Mutating a minibinder against an Aeromonas zinc ribbon protein

The target was a double zinc ribbon domain-containing protein from Aeromonas, possibly just one domain of it.

Target sequence: MDLTDTLLTLAGLITAGLILRNRALGQPDWEALPTLPEYLARHPDCVTGDDENARCHACGSDKVVFHPLTGVGDYRLRHTCLACGKILFRSRAIL

Starting binder, 80 residues: NRKKKLLYFMTVQLIFHFLYITIILIIIIEHDGDGDDDGEIIRRIKRIREIMQKLYYKIMNKYFSEEEVEFQFKNFFDSL

Structure prediction before any mutation:
């Protein structure tokens, strides 16, 4: 048995297991966030030129970035203001 | 565009996650218990993180601002 093959297989299995774990966690926390349409309905002044993004309602910054809810491989996204750190709305990664 | 940016992000995160796990496994295997203390393992991991950070910034700056890359890299390690 080649040591290299064993390491890559083990690393692959650990990575896959962590992705599956991540996807099993956090659904209520993610569902508690508004979708983009819901967010903009509550904050119409936060509309930007990007129809998949919005301005932060708390500080007015347009530096709003996406990130996975739990980690690598998670398609559930949170959108967070870089200026103030507030988590604003949710979306799904559509590839 | 947005789909390319998202695909690029997801791919880079997966590759770096796999790379980090592989390197940690190598460090663990090389530690045979005879001369390496926990401090040496921690220093090697810290050095590897520094190298990965520089590479991550270089690769991610193609589609992401420096400020966003900093945020994403921090979240990458917090999720481990």

The site on the target combined a largely hydrophobic helical stretch near the N-terminus, strands bearing Val65, Phe66 and His67, and nearby loops. The binder met it mainly with its first and third helices. All structures and binding outcomes here were computed, and none was measured. Each design was made from and compared with the reference, the best design up to that point, initially the starting binder. Every mutation was in the binder.

The first design changed threonine 22 to serine and glutamate 68 to arginine, and ranked far worse. In the binder's first helix, Thr22 had only grazed target Leu8 and Ala11, while Glu68, in the third, had rested on target Val65. The mutant could not be placed reliably on the target, so the effects of shortening one side chain and reversing the other's charge remained unclear.

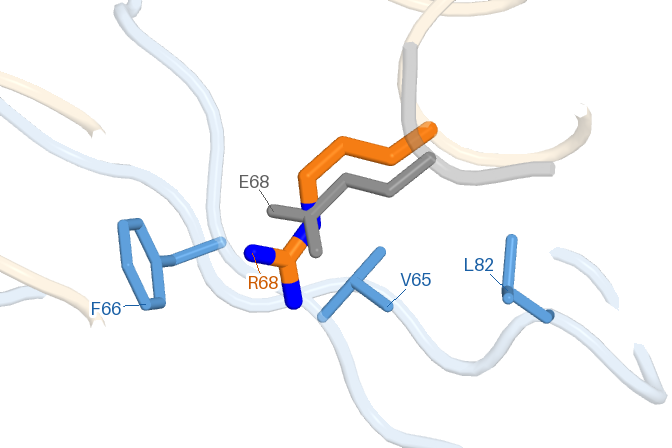
Glutamate 68 to arginine near target Val65, Phe66 and Leu82, with the old side chain gray, the new one orange and target residues blue. The close-ups each come from a single predicted structure, whose polar contacts are dashed; the discussion ignores those that don't recur across predictions.

With arginine 2 to glutamate and glutamine 72 to asparagine, the modelled interaction became much weaker. Arg2, at the start of the first helix, had formed salt bridges with target Asp50 and Glu52. Glutamate put a negative charge beside those acids, probably repelling them. In the third helix, Gln72 had hydrogen-bonded to the backbone of target Phe66, whereas the shorter asparagine only brushed Phe66 and His67.

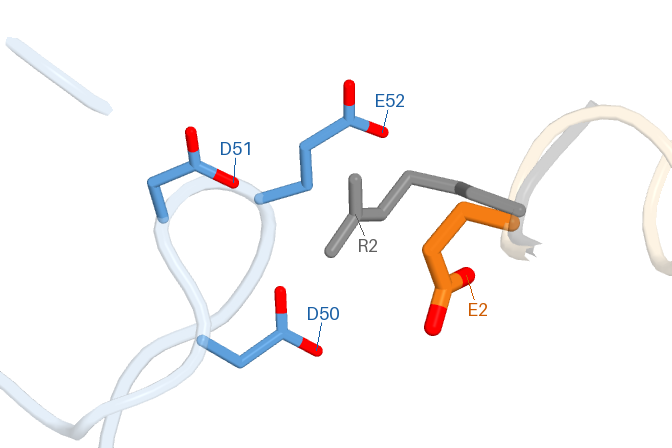
Arginine 2 to glutamate beside target Asp50, Asp51 and Glu52.

Leucine 25 to isoleucine, with glutamine 72 to glycine, made binding far less likely, by the model. Leu25, in the first helix, had sat against target Leu10, Ala11 and Ile14. Isoleucine branches closer to the backbone and may have fitted differently, while glycine has no side chain to replace glutamine's. No dependable complex emerged to test either explanation.

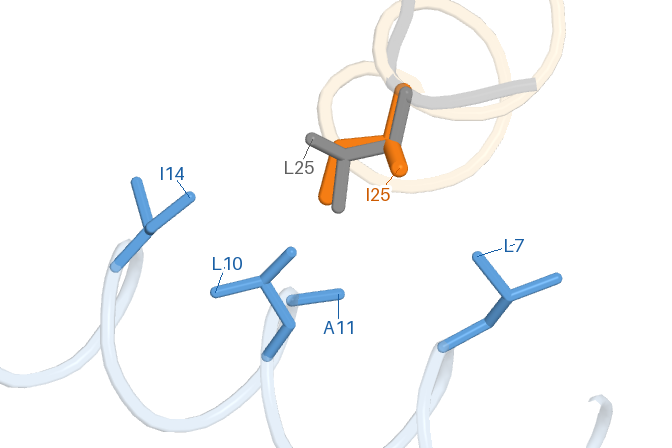
Leucine 25 to isoleucine near target Leu7, Leu10, Ala11 and Ile14.

A design carrying phenylalanine 9 to tyrosine, glutamine 13 to histidine and glutamine 72 to arginine ranked worse. Phe9, in the first helix, had lain against target Phe66 and Pro68; tyrosine held only Pro68. His13 skimmed target Val72, as glutamine had. Arg72 kept the backbone hydrogen bond and added packing on target Phe66, so retaining that bond was not enough. Other contacts shifted too, obscuring the cause.

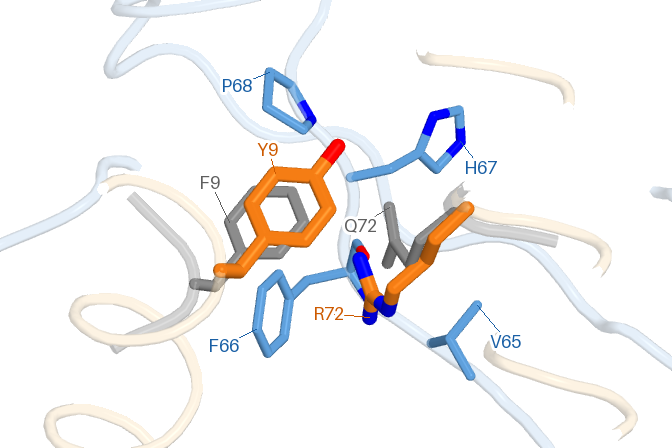
Glutamine 72 to arginine and phenylalanine 9 to tyrosine, with target Val65, Phe66, His67 and Pro68.

Pairing phenylalanine 9 to tyrosine with phenylalanine 64 to threonine weakened the modelled interaction. Tyr9 now hardly reached target Phe66 and had left Pro68. Phe64, in a binder loop, had also leaned on target Phe66, but the small, polar threonine made no lasting contact. Binder Arg2 and Lys5 picked up packing on that ring, apparently without making up for the two aromatic partners.

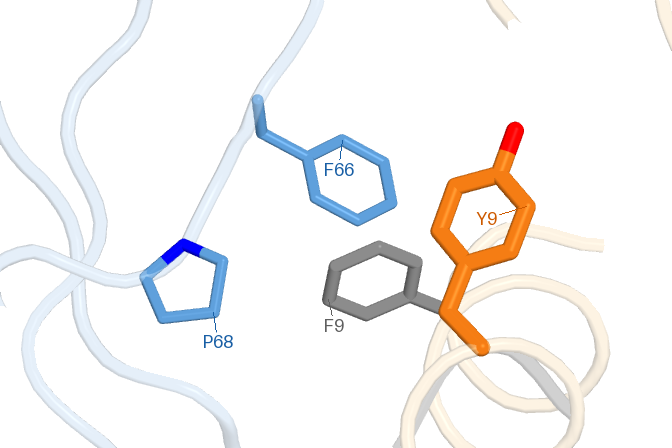
Phenylalanine 9 to tyrosine beside target Phe66 and Pro68.

The design with leucine 7 to lysine and isoleucine 21 to histidine ranked better and became the reference. Both positions lay in the first helix. Binder Leu7 had packed against target Leu95, which lysine scarcely touched. Ile21 had contacted target Ala11 and Ile14, and histidine lay against Ile14 and Leu18 instead. Its flat ring may have suited that surface, but the contacts did not clearly explain the gain or single out either mutation.

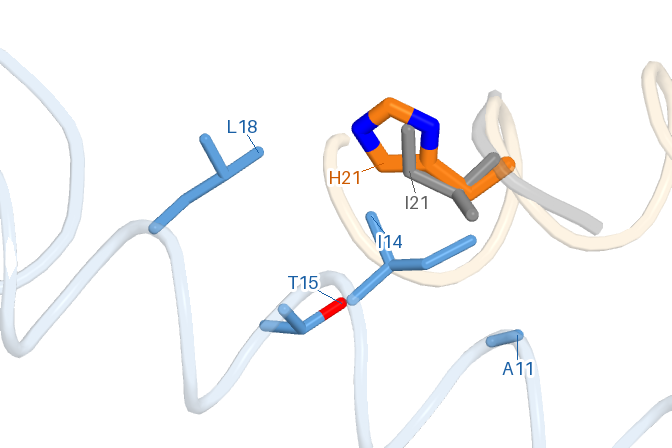
Isoleucine 21 to histidine among target Ala11, Ile14, Thr15 and Leu18.

Glutamine 13 to asparagine, leucine 25 to phenylalanine and glutamate 67 to tyrosine together gave a much weaker modelled interaction. Asn13 stayed marginal to target Val72. The bulkier Phe25 kept target Leu10 but exchanged Ala11 for Leu7. In the third helix, Tyr67 packed on target Lys63, Val65 and Leu82, yet lacked the charge for glutamate's salt bridge to Lys63. Losing that bridge, along with some packing elsewhere, may have outweighed the new contacts.

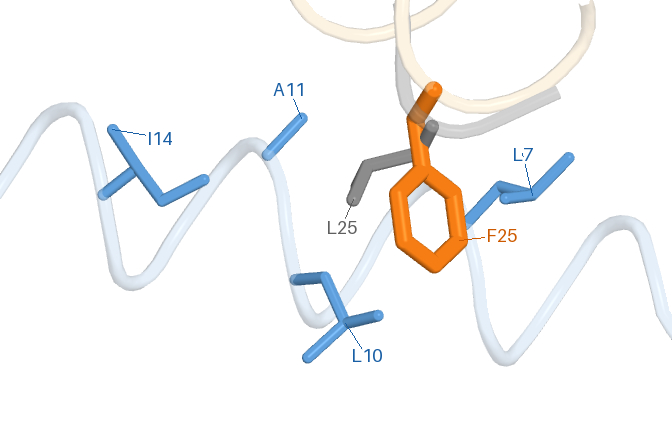
Leucine 25 to phenylalanine near target Leu7, Leu10, Ala11 and Ile14.

After aspartate 37 to glycine and lysine 58 to isoleucine, the design ranked about the same, and the reference was kept. These positions, in a binder loop and the second helix, had no persistent contact with the target before or after, which probably explained why removing their charges mattered little.

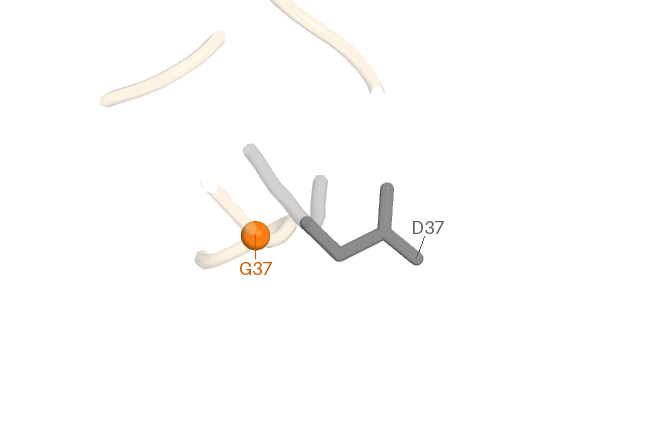
Aspartate 37 to glycine, with no target residue close enough to draw.

Combining glutamine 13 to leucine, phenylalanine 71 to tryptophan and serine 79 to leucine left the binder far less likely to bind, by the model. Phe71, in the third helix, had nestled among target Val65, His67, Thr80 and Leu82. Gln13 had only brushed target Val72, and Ser79 target Thr70 and Gly71. Tryptophan may have been too large for the hollow, though the mutant's position was too uncertain to tell.

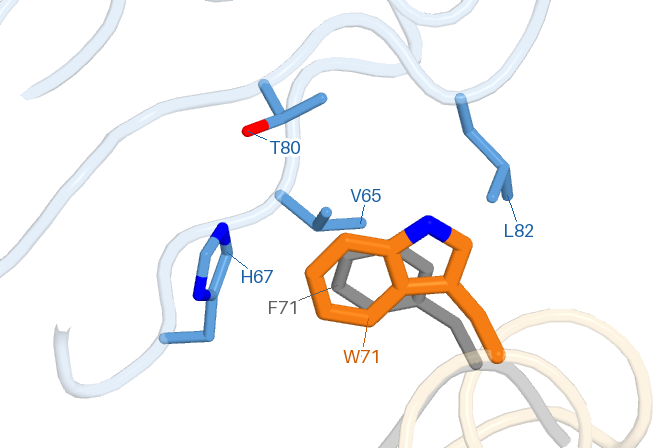
Phenylalanine 71 to tryptophan among target Val65, His67, Thr80 and Leu82.

Lysine 3 to proline and phenylalanine 71 to histidine produced a design that ranked far worse. Proline gave up lysine's faint contact with target Ile94 and may have disturbed the start of the first helix. His71 still met target Val65, His67 and Leu82 but lost Thr80, suggesting that a smaller, more polar ring filled this mostly hydrophobic spot less well.

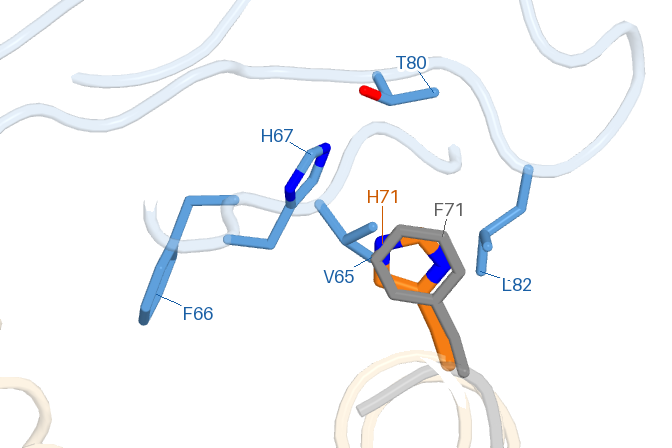
Phenylalanine 71 to histidine with target Val65, Phe66, His67, Thr80 and Leu82.

The modelled interaction weakened sharply with threonine 22 to methionine and phenylalanine 71 to proline. No trustworthy arrangement of the complex was found. Methionine brought a longer side chain to a position that had just skirted target Leu8 and Ala11. Proline removed the ring seated by target Val65 and Leu82 and, lacking a backbone amide hydrogen, could also have bent the third helix.

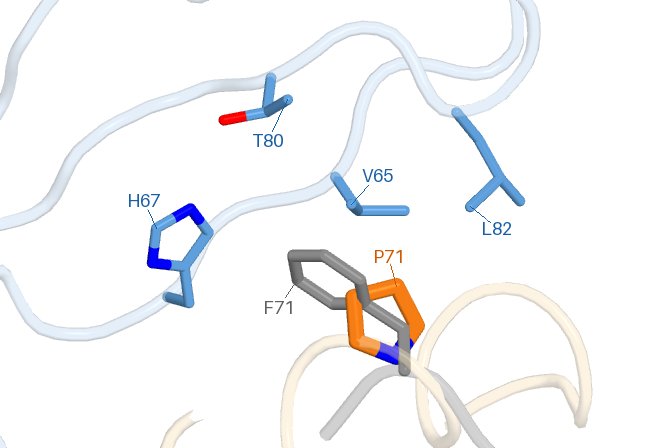
Phenylalanine 71 to proline near target Val65, His67, Thr80 and Leu82.

With arginine 2 to lysine, leucine 25 to arginine and phenylalanine 71 to tyrosine, binding was far less likely, by the model. The binder's placement was uncertain, leaving only chemical inference. Lys2 preserved the charge that had paired with target Asp50 and Glu52. Arg25, however, put a charge where leucine had met target Leu10 and Ala11, and Tyr71 added a hydroxyl that the hollow by target Val65 might not accommodate.

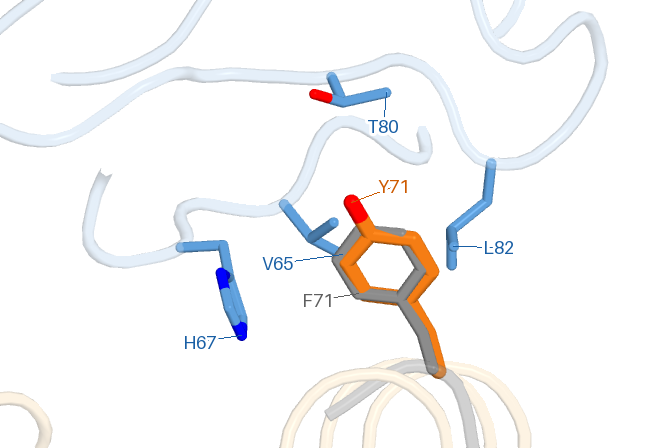
Phenylalanine 71 to tyrosine near target Val65, His67, Thr80 and Leu82.

Lysine 3 to methionine, phenylalanine 9 to threonine and phenylalanine 64 to methionine together ranked far worse. Met3 settled against target Ile94, which lysine had only grazed. Neither Thr9 nor Met64 held on to the target, so its Phe66 lost both aromatic partners and its Pro68 lost the ring at binder position 9. That loss probably exceeded the packing gained elsewhere.

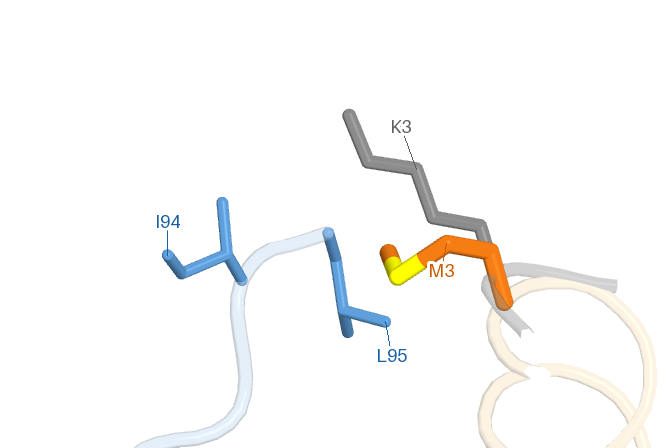
Lysine 3 to methionine beside target Ile94 and Leu95.

Changing phenylalanine 9 to histidine and leucine 14 to isoleucine made the modelled interaction much weaker. His9 still lay on target Phe66 and Pro68, and binder Ile14, further along the first helix, still met target Val72. The contacts therefore did not explain the drop. Every replacement tried at position 9 was more polar than phenylalanine, hinting at a preference for a nonpolar ring, though none was tried alone.

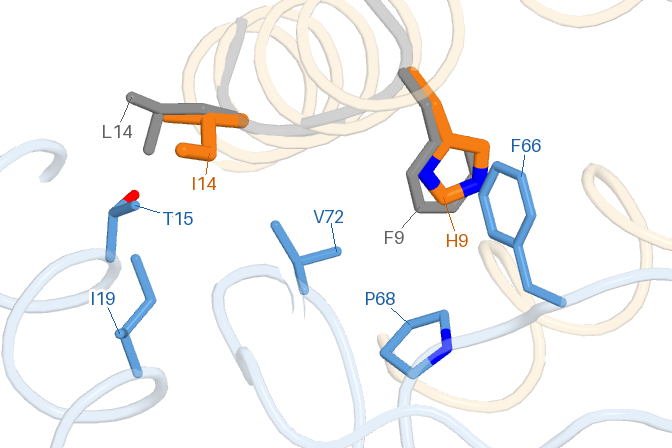
Phenylalanine 9 to histidine and leucine 14 to isoleucine, with target Thr15, Ile19, Phe66, Pro68 and Val72.

The design with methionine 10 to phenylalanine, isoleucine 29 to valine and glutamine 72 to leucine was more likely to bind, by the model, and became the reference. In the first helix, Met10 had only loosely touched the target, whereas phenylalanine packed against its Asp74, Tyr75, Ala93 and Leu95. The smaller Val29 eased away from target Leu7. Leu72 traded the backbone hydrogen bond for packing on target Val65 and His67, and binder Asn75 gained a hydrogen bond to that histidine. Added nonpolar packing was a plausible cause, although no mutation could be credited alone.

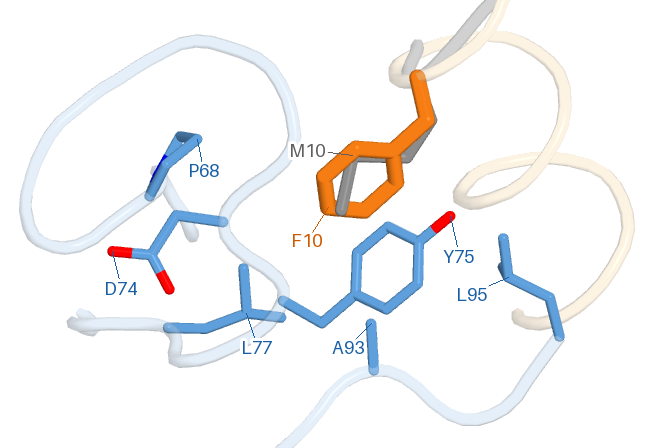
Methionine 10 to phenylalanine among target Pro68, Asp74, Tyr75, Leu77, Ala93 and Leu95.

Leucine 6 to valine, phenylalanine 18 to isoleucine and asparagine 75 to glutamate left the modelled interaction essentially unchanged, and were not carried forward. In the first helix, Val6 kept leucine's contacts with target Phe66 and Ala93, while Ile18 met target Thr15 in place of Leu8, Ala11 and Gly12. In the third, Glu75 retained the hydrogen bond to target His67 and added a salt bridge to target Arg78. Gains and losses may have cancelled.

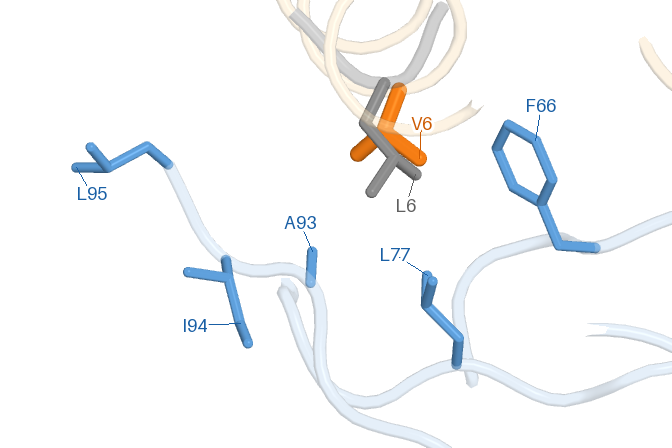
Leucine 6 to valine near target Phe66, Leu77, Ala93, Ile94 and Leu95.

A design with lysine 3 to arginine, leucine 6 to methionine and phenylalanine 10 to glycine ranked far worse. Arg3 remained peripheral to target Ile94, and Met6 kept target Phe66 while exchanging Ala93 for Leu77. Gly10 lost all of phenylalanine's packing, and the hydrogen bond from binder Asn75 disappeared. The vacated space, together with glycine's tendency to loosen helices, seemed the likeliest cause.

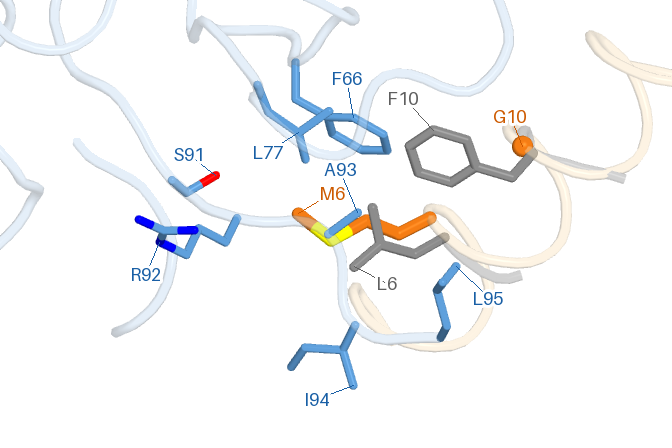
Leucine 6 to methionine and phenylalanine 10 to glycine, with target Phe66, Leu77, Ala93 and Leu95.

The best design overall carried leucine 7 to lysine, methionine 10 to phenylalanine, isoleucine 21 to histidine, isoleucine 29 to valine and glutamine 72 to leucine. It ranked far better than the starting binder, and its interface was predicted with confidence.

Final binder: NRKKKLKYFFTVQLIFHFLYHTIILIIIVEHDGDGDDDGEIIRRIKRIREIMQKLYYKIMNKYFSEEEVEFLFKNFFDSL

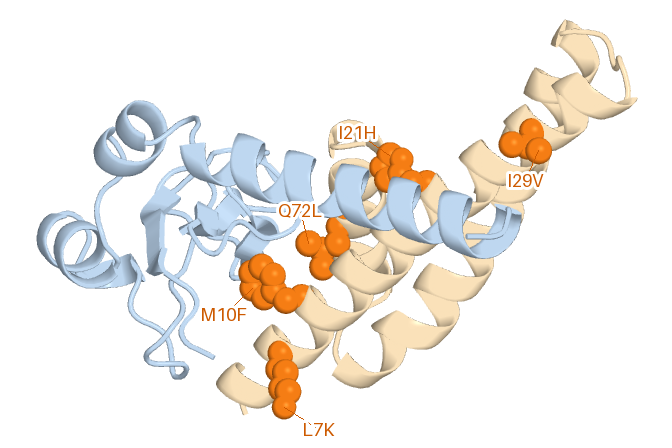
The whole final complex, with the target pale blue, the binder pale orange and the side chains that differ from the start as orange spheres.

The predictions favored a mostly hydrophobic interface with a few matched charges, though grouped mutations left each position's role an inference. On the binder, they favored phenylalanine at 9 and 64 against target Phe66, at 10 against target Tyr75 and Ala93, and at 71 between target Val65 and Leu82. Leucine suited position 72, beside target Val65 and His67, and position 25, on the target's helical stretch, which binder His17, Phe18 and His21 also covered. Binder Arg2 and Glu67 complemented target Glu52 and Lys63, and a hydrogen-bonding side chain at binder position 75 met target His67. Valine at 6 and isoleucine at 18 were tolerated alongside glutamate at 75. The predictions argued against replacing the four anchoring phenylalanines, even with other rings at 9 or 71, against reshaping or charging Leu25, and against placing an acid near target Asp50 and Glu52.